A binder for this site on a RelE/ParE family toxin, from a type II toxin-antitoxin system, faces mixed chemistry. Aromatic and aliphatic side chains lie among acids and lysines, across helices and a strand. The problem is to cover the nonpolar surface without stripping water from charges that receive no partner in return.

Target sequence: MPTFKKEALRLSEWVVKEHPDFFKDLDKISTNNLGIFYKKKQKIKQNPLRFKHLSGGPNCYREAITDNIRLVYYVKSNVIWLLTIGRHNDAYKNYVKRLHSLREKLE

Starting nanobody: EVQLVESGGGLVQPGGSLTLSCAASGFISSISSMAWYRQAPGKKRELVAAITNGGTTAYMDSVKGRFTISRDNAKNSVYLQMNSLRAEDTAVYYCARSGSLSGFSESWGQGTLVTVSS

Structure prediction before any mutation:
């Protein structure tokens, strides 16, 4: 058994980072939805590519928090970028703008 | 680099109270969301409570009304007041910082053990 694989188990292969404005979205959601977000974040970190892919940008995904609330994230390399969380229509508008600004920073 | 250090764990009888503290050894931005998790032997780590930058809180159902999360940004600290403790609250409790404005990764503390036993 390769010993360096045991040492790699200290950290997840996936790293979660937030778009600079993501925290503003978290401050707007309800207590109940905040709890659901944390549970879904853990599932996404374990397997970010299994969830629904968005057509508006490469490697963008969405996860339902509730029927009306969506979490949108972008995957590049081993990093999961949390772009926005909010009502369905607002999340769709916000993620496009935030993806654009994030990808410009990452060039 | 932010390192988180949990403290305040110990042995307590059912019905008792404990206050857990989480202190940063480095600077914590006041815009970071903070959370407490716990892990009992043989169980998955689970969210206990979370608090956002703006003060919105969330609790798992089994601790609502008994536990209170709070933060003191001036002291770079987060607290978990645990009242009416039960045997099922026995676990290692971890403090975690959610991702920051600058895209920093999550940070986790080493954990503090809480044992609730007669």
């Amino acid at each position: 058994m390769p010993t360096f694989k045991k040492e790699a188990l200290r950290l997840s292969e996936w790293v979660v980072k937030e778009h600079p404005d993501f925290f503003k979205d978290l401050d707007k959601i309800s207590t109940n939805n905040l709890g659901i977000f944390y549970k879904k974040k853990q599932k996404i970190k374990q397997n970010p590519l299994r969830f629904k892919h968005l057509s508006g940008g490469p490697n963008c995904y969405r996860e339902a928090i509730t029927d009306n609330i969506r979490l949108v994230y972008y995957v590049k390399s081993n990093v999961i970028w949390l772009l926005t969380i909010g009502r369905h229509n607002d999340a769709y508008k916000n993620y496009v703008k935030r993806l654009h600004s994030l990808r410009e920073k990452l060039e | 680099e932010v390192q988180l250090v949990e403290s305040g764990g110990g042995l307590v009888q059912p019905g008792g109270s404990l206050t857990l503290s989480c202190a940063a050894s480095g600077f914590i931005s006041s815009i970071s969301s903070m959370a407490w998790y716990r892990q009992a032997p043989g169980k998955k780590r689970e969210l206990v409570a979370a608090i956002t930058n703006g003060g919105t809180t969330a609790y798992m159902d089994s601790v609502k009304g008994r536990f209170t999360i709070s933060r003191d940004n001036a002291k770079n600290s987060v607290y978990l007041q645990m009242n009416s403790l039960r045997a099922e609250d026995t676990a290692v409790y971890y403090c975690a910082r959610s991702g920051s404005l600058s895209g920093f990764s999550e940070s986790w503390g080493q954990g503090t053990l809480v044992t609730v036993s007669s």

Residues are numbered sequentially along each chain, not by an antibody scheme. All structures and outcomes here are computed, and none is measured in a laboratory. Each mutant is compared with its parent sequence, the best design so far.

## Mutant 1: Ile31Val and Thr52Trp

If Ile31Val and Thr52Trp are tested together, the mutant should come out behind the parent sequence. In the parent, Ile31 in CDR1 rests against target Phe23. Thr52 in CDR2 contacts target Leu26 and Leu34 and hydrogen-bonds to Asp27. The mutant cannot be placed reliably on the target. Tryptophan may be too bulky here, but the two replacements cannot be judged separately.

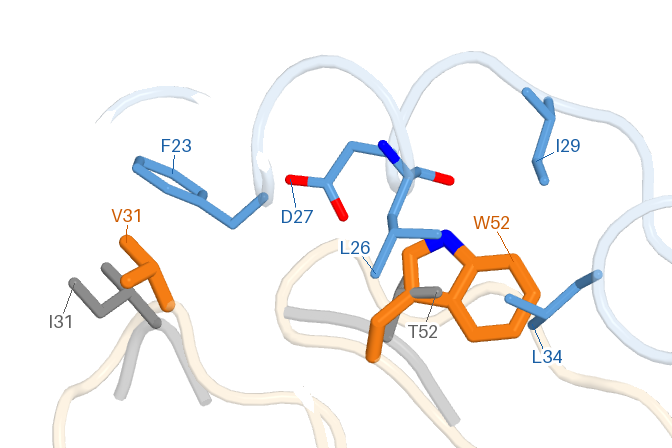
Ile31Val and Thr52Trp are laid onto the parent's pose, with old side chains gray, new ones orange, and target residues, including Phe23, Asp27 and Leu34, blue. These views use one predicted model apiece and draw its polar contacts as dashes; a bond that most other predictions lack is treated as absent in the text.

## Mutant 2: Gly99Asn

Once Gly99Asn is made, the binder is predicted to grip about as tightly as the parent sequence. This CDR3 glycine grazes target Glu18, and asparagine adds only a marginal contact with Lys17. The amide apparently finds no useful partner, and glycine stays.

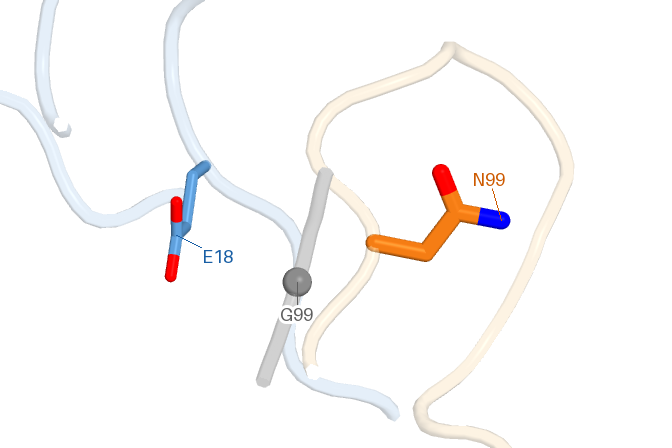
Gly99Asn is shown beside target Glu18.

## Mutant 3: Phe104Gly

The Phe104Gly replacement helps predicted binding and is carried forward. Either residue at this CDR3 position only brushes target Lys17, and binder Asn53 loses a backbone hydrogen bond to target Asp27, so the contacts do not explain the gain. Shedding a largely unused ring may let the loop settle more easily.

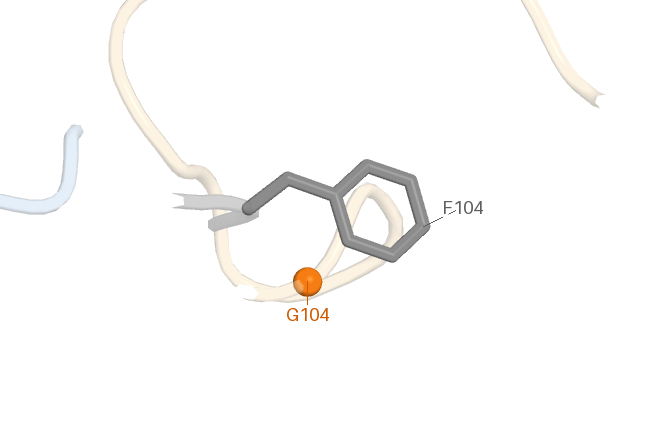
Phe104Gly is shown with no target residue near enough to draw.

## Mutant 4: Ser100Met

With Ser100Met, the binder is expected to bind less tightly. The CDR3 serine lightly touches target Lys17, Glu18 and Trp81, while methionine skims Glu18 and Pro20. The longer, nonpolar side chain seems to find nowhere to bury itself.

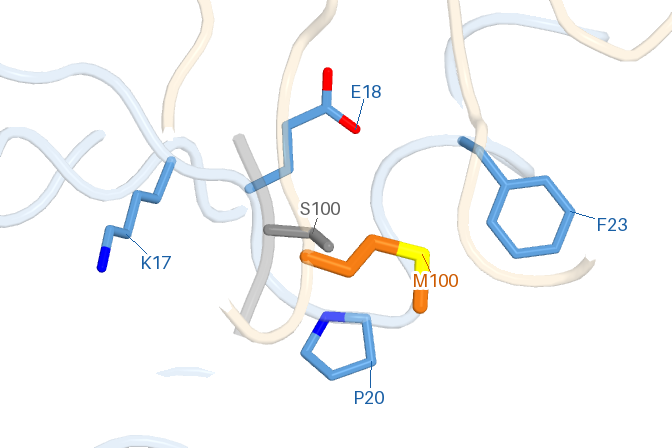
Ser100Met is shown with target Lys17, Glu18, Pro20 and Phe23.

## Mutant 5: Gly104Glu and Glu106Asp

After Gly104Glu and Glu106Asp in CDR3, modelled binding deteriorates. Neither new residue keeps a stable target contact, so the light touch on target Lys17 and the salt bridge to Lys45 disappear. Binder Ala35 also loses its packing against target Tyr38. Aspartate is one methylene shorter than glutamate and may fail to reach the lysine, although either replacement could be responsible.

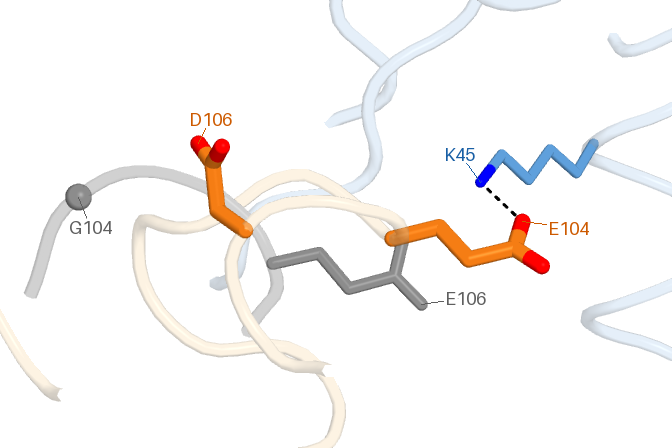
Gly104Glu and Glu106Asp are shown with target Lys45, the parent laid onto the mutant's pose.

## Mutant 6: Ser105Gly

On evaluation, Ser105Gly is predicted to bind about as strongly as the parent sequence, which is retained. The CDR3 serine grazes target Lys17, and glycine extends this faint contact to Val15 and Val16. Hydrogen bonds from binder Ser33 to target Tyr38 and from binder Ser98 to target Lys41 are lost, perhaps offsetting the closer approach.

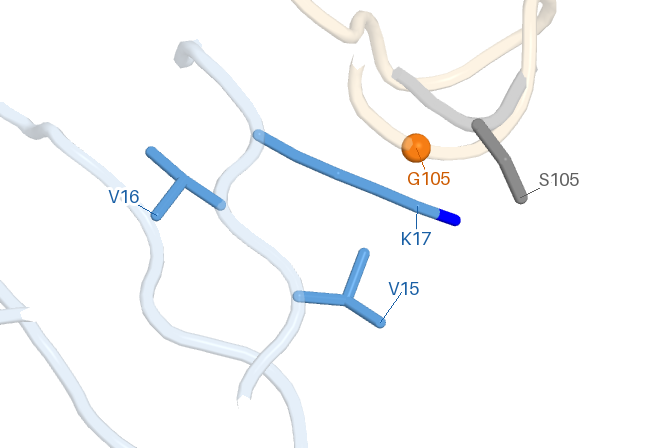
Ser105Gly is shown alongside target Val15, Val16 and Lys17.

## Mutant 7: Ser33His and Thr56Lys

If Ser33His and Thr56Lys are tested together, they should come out about level with the parent sequence, so the pair is not kept. In CDR1, histidine trades serine's hydrogen bond to target Tyr38 for packing against Glu18 and Leu26. In CDR2, lysine turns threonine's glancing contacts into packing against target Asp27, Ile29, Thr31 and Leu34, and hydrogen-bonds to the Ile29 backbone.

Binder Glu106 gains a salt bridge to target Lys41, but binder Thr57 and Ser98 lose hydrogen bonds. Gains and losses plausibly cancel.

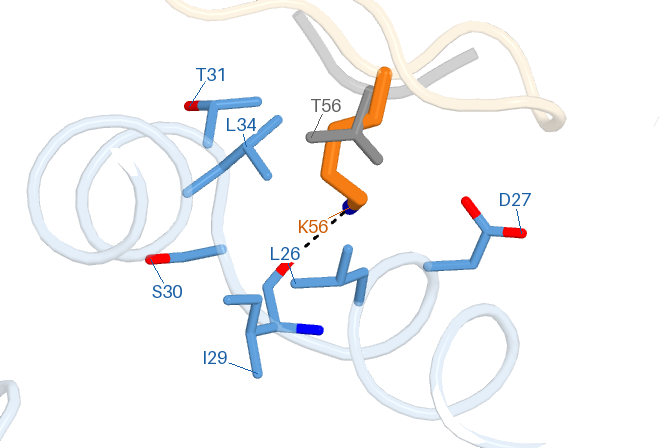
Thr56Lys is shown with target residues including Asp27, Ile29, Thr31 and Leu34.

## Mutant 8: Thr56Lys and Ser105Gly

Once Thr56Lys and Ser105Gly are made, the binder is predicted to grip more tightly, and both enter the parent sequence. Where threonine made little contact, Lys56 lies against target Asp27, Ile29 and Leu34 and hydrogen-bonds to the backbones of the first two. Its ammonium group is a natural partner for carbonyl oxygens.

Gly105 again skims the target strand, while binder Glu106 gains a backbone hydrogen bond with target Val16 and a salt bridge to Lys41. These gains appear to outweigh the hydrogen bonds lost by binder Thr57 and Ser98. Since Ser105Gly alone is neutral, the lysine evidently contributes, though it may need the glycine.

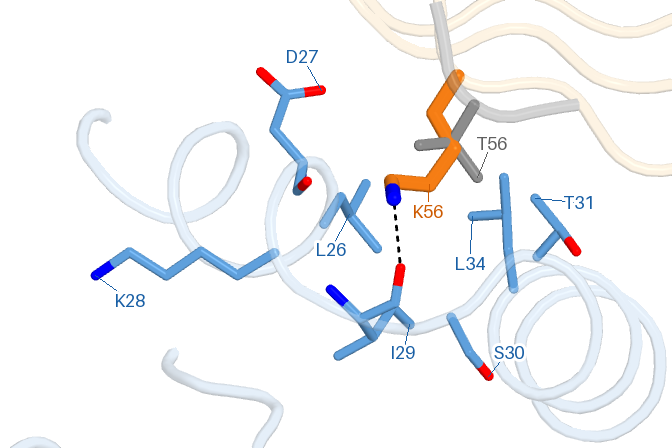
Thr56Lys is shown against target Leu26 through Thr31 and Leu34.

## Mutant 9: Ser98Gly

The Ser98Gly replacement hurts predicted binding. Both residues merely brush target Glu18, so the contacts offer no explanation. Another glycine may make CDR3 too flexible at this point.

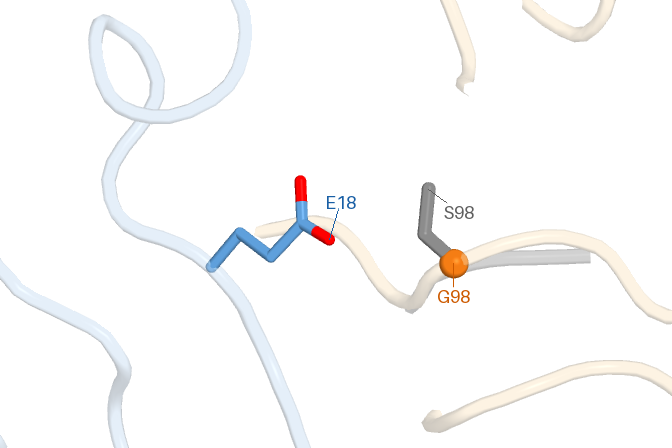
Ser98Gly is shown near target Glu18.

## Mutant 10: Asn53Ile

With Asn53Ile, the binder is expected to bind less tightly. Both CDR2 side chains lie against target Phe23, which might seem to suit isoleucine. However, binder Ile31 loses its packing against that ring, and binder Ser33 loses its hydrogen bond to target Tyr38. A new bond from binder Ser98 to target Glu18 apparently does not compensate for disturbing CDR1.

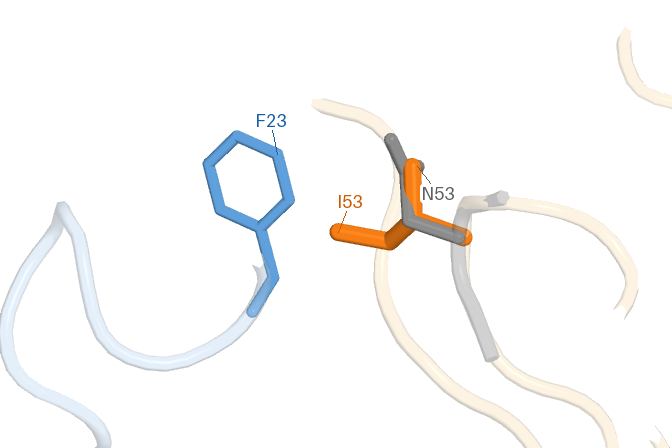
Asn53Ile is shown beside target Phe23.

## Mutant 11: Ser98Thr

After Ser98Thr, modelled binding deteriorates. Threonine makes more contact than the CDR3 serine, meeting target Val16, Lys17 and Glu18 and hydrogen-bonding to Lys41. Yet binder Glu106 loses its backbone bond with target Val16, and binder Ser33 its bond to target Tyr38. With glycine also disfavored, serine may be the size that best supports this loop.

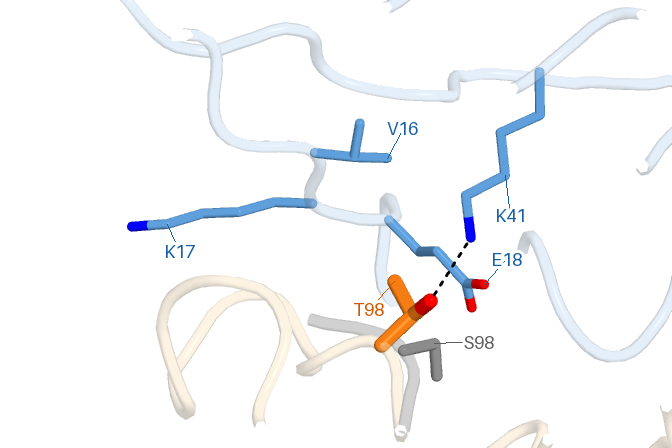
Ser98Thr is shown with target Val16, Lys17, Glu18 and Lys41.

## Mutant 12: Met34Ala and Ala50Met

Evaluated together, Met34Ala and Ala50Met give far weaker predicted binding than the parent sequence. Binder position 34 in CDR1 loses its slight contact with target Tyr38. In CDR2, Met50 keeps alanine's contact with that ring and also reaches target Leu34. Methionine could crowd the interface, or alanine could leave a cavity beneath CDR1, and this mutant cannot distinguish the two.

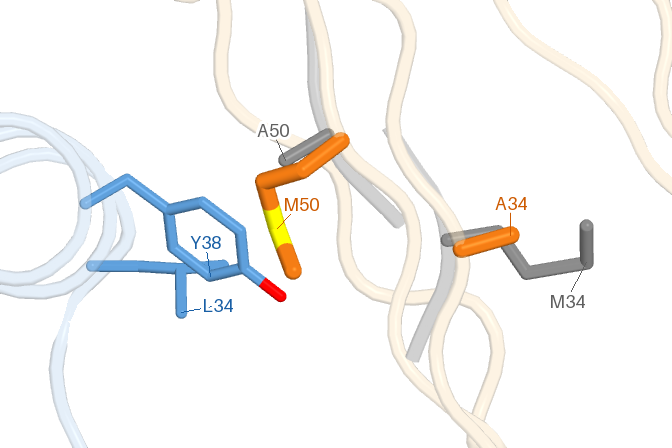
Met34Ala and Ala50Met are shown with target Leu34 and Tyr38.

## Mutant 13: Ala50Asp and Ser100Lys

If Ala50Asp and Ser100Lys are tested together, the mutant should fall far behind the parent sequence. In the parent, Ala50 sits against target Tyr38, and binder Ser100 grazes target Lys17 and Glu18. No dependable complex emerges for the mutant. Burying a carboxylate against an aromatic ring would be costly, but the CDR3 lysine may also contribute.

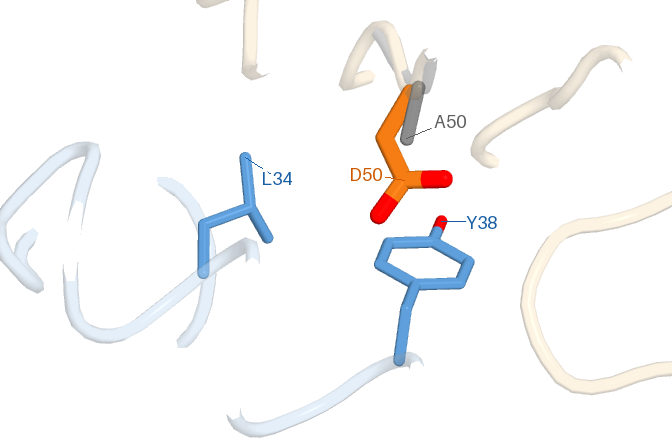
Ala50Asp is laid onto the parent's pose near target Leu34 and Tyr38.

## Mutant 14: Met34Ile

Once Met34Ile is made, the binder is predicted to grip more tightly, and it becomes the parent sequence. Isoleucine, like methionine, hardly touches target Tyr38. Nearby, binder Ser32 gains a hydrogen bond to target Glu18 and takes over from binder Ile31 against target Phe23, while binder Lys56 loses its bond to target Asp27. Position 34 usually points into the nanobody core, so the branched side chain probably acts by repositioning CDR1.

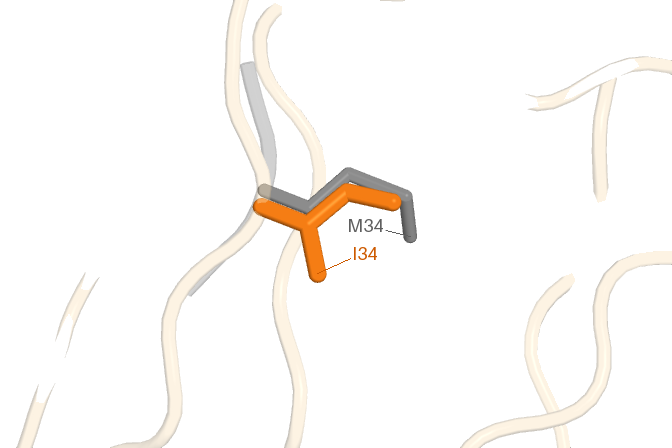
Met34Ile is shown with no target residue within drawing range.

## Mutant 15: Ser100Asp and Glu106Asp

The Ser100Asp and Glu106Asp replacements in CDR3 greatly hurt predicted binding. Asp100, like serine, only skims target Lys17 and Glu18, but brings a negative charge near the latter. Asp106 keeps the bonds to target Val16 and Lys41 but loses Lys45. Elsewhere, contacts are both gained and lost. Charge repulsion and shortened reach are both plausible causes.

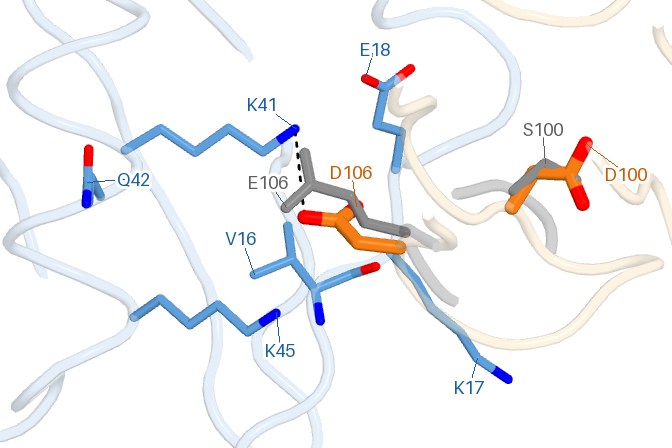
Ser100Asp and Glu106Asp are shown with target residues including Val16, Glu18, Lys41 and Lys45.

## Mutant 16: Thr52Tyr

With Thr52Tyr, the binder is expected to bind far less tightly. The CDR2 threonine hydrogen-bonds to target Asp27 and fits against Leu34, whereas the tyrosine mutant has no reliable bound arrangement. Together with the earlier tryptophan mutant, this suggests too little room for a large ring.

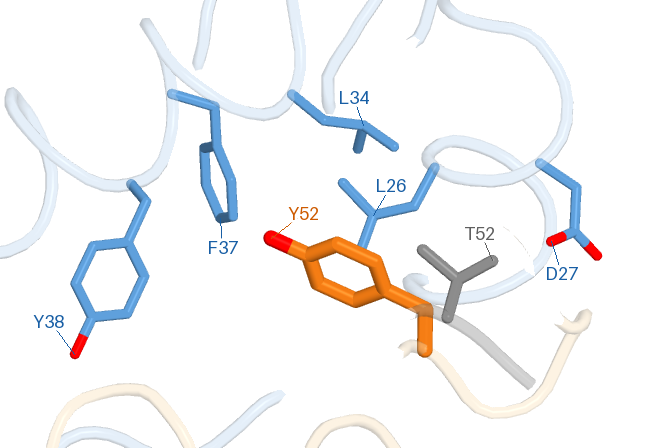
Thr52Tyr is shown with target Leu26, Asp27, Leu34, Phe37 and Tyr38.

## What this target asks of a binder

The best design is mutant 14, which carries Met34Ile, Thr56Lys, Phe104Gly and Ser105Gly. Its predicted binding is far better than that of the starting nanobody, and its interface is modelled with confidence.

Final sequence: EVQLVESGGGLVQPGGSLTLSCAASGFISSISSIAWYRQAPGKKRELVAAITNGGKTAYMDSVKGRFTISRDNAKNSVYLQMNSLRAEDTAVYYCARSGSLSGGGESWGQGTLVTVSS

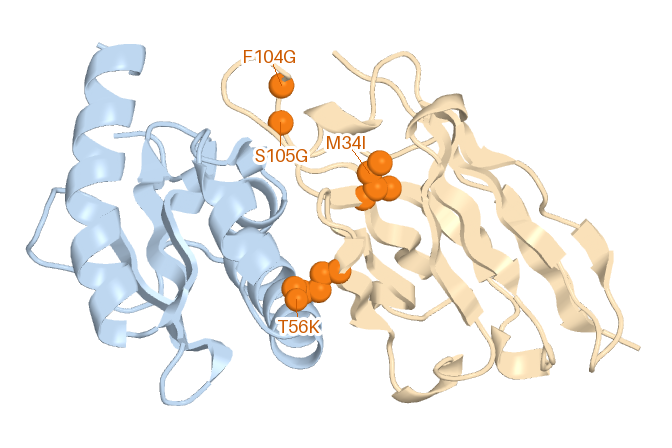
The final complex shows the target in pale blue and the binder in pale orange, with side chains that differ from the start as orange spheres.

Against the target's helices, the predictions favor compact binder residues. Ala35 and Ala50, with framework Leu47, cover target Tyr38, while binder Ser33 hydrogen-bonds to it. Binder Thr52 supplies a small polar partner for target Asp27, and the longer binder Lys56 reaches the backbone of target Ile29.

Along the target's strand, they favor backbone pairing of binder Gly99 with target Glu18 and of binder Glu106 with target Val16. That glutamate is also long enough to bridge target Lys41 and Lys45. Binder Ile34, Ser98 and Gly104 are preferred despite little direct contact, probably because they shape the loops.

The predictions argue against a large aromatic at binder position 52, isoleucine at 53 and methionine at 100. Bulk or charge at 50, charge at 100 and a shorter acid at 106 also look unfavorable, although that evidence comes only from paired replacements.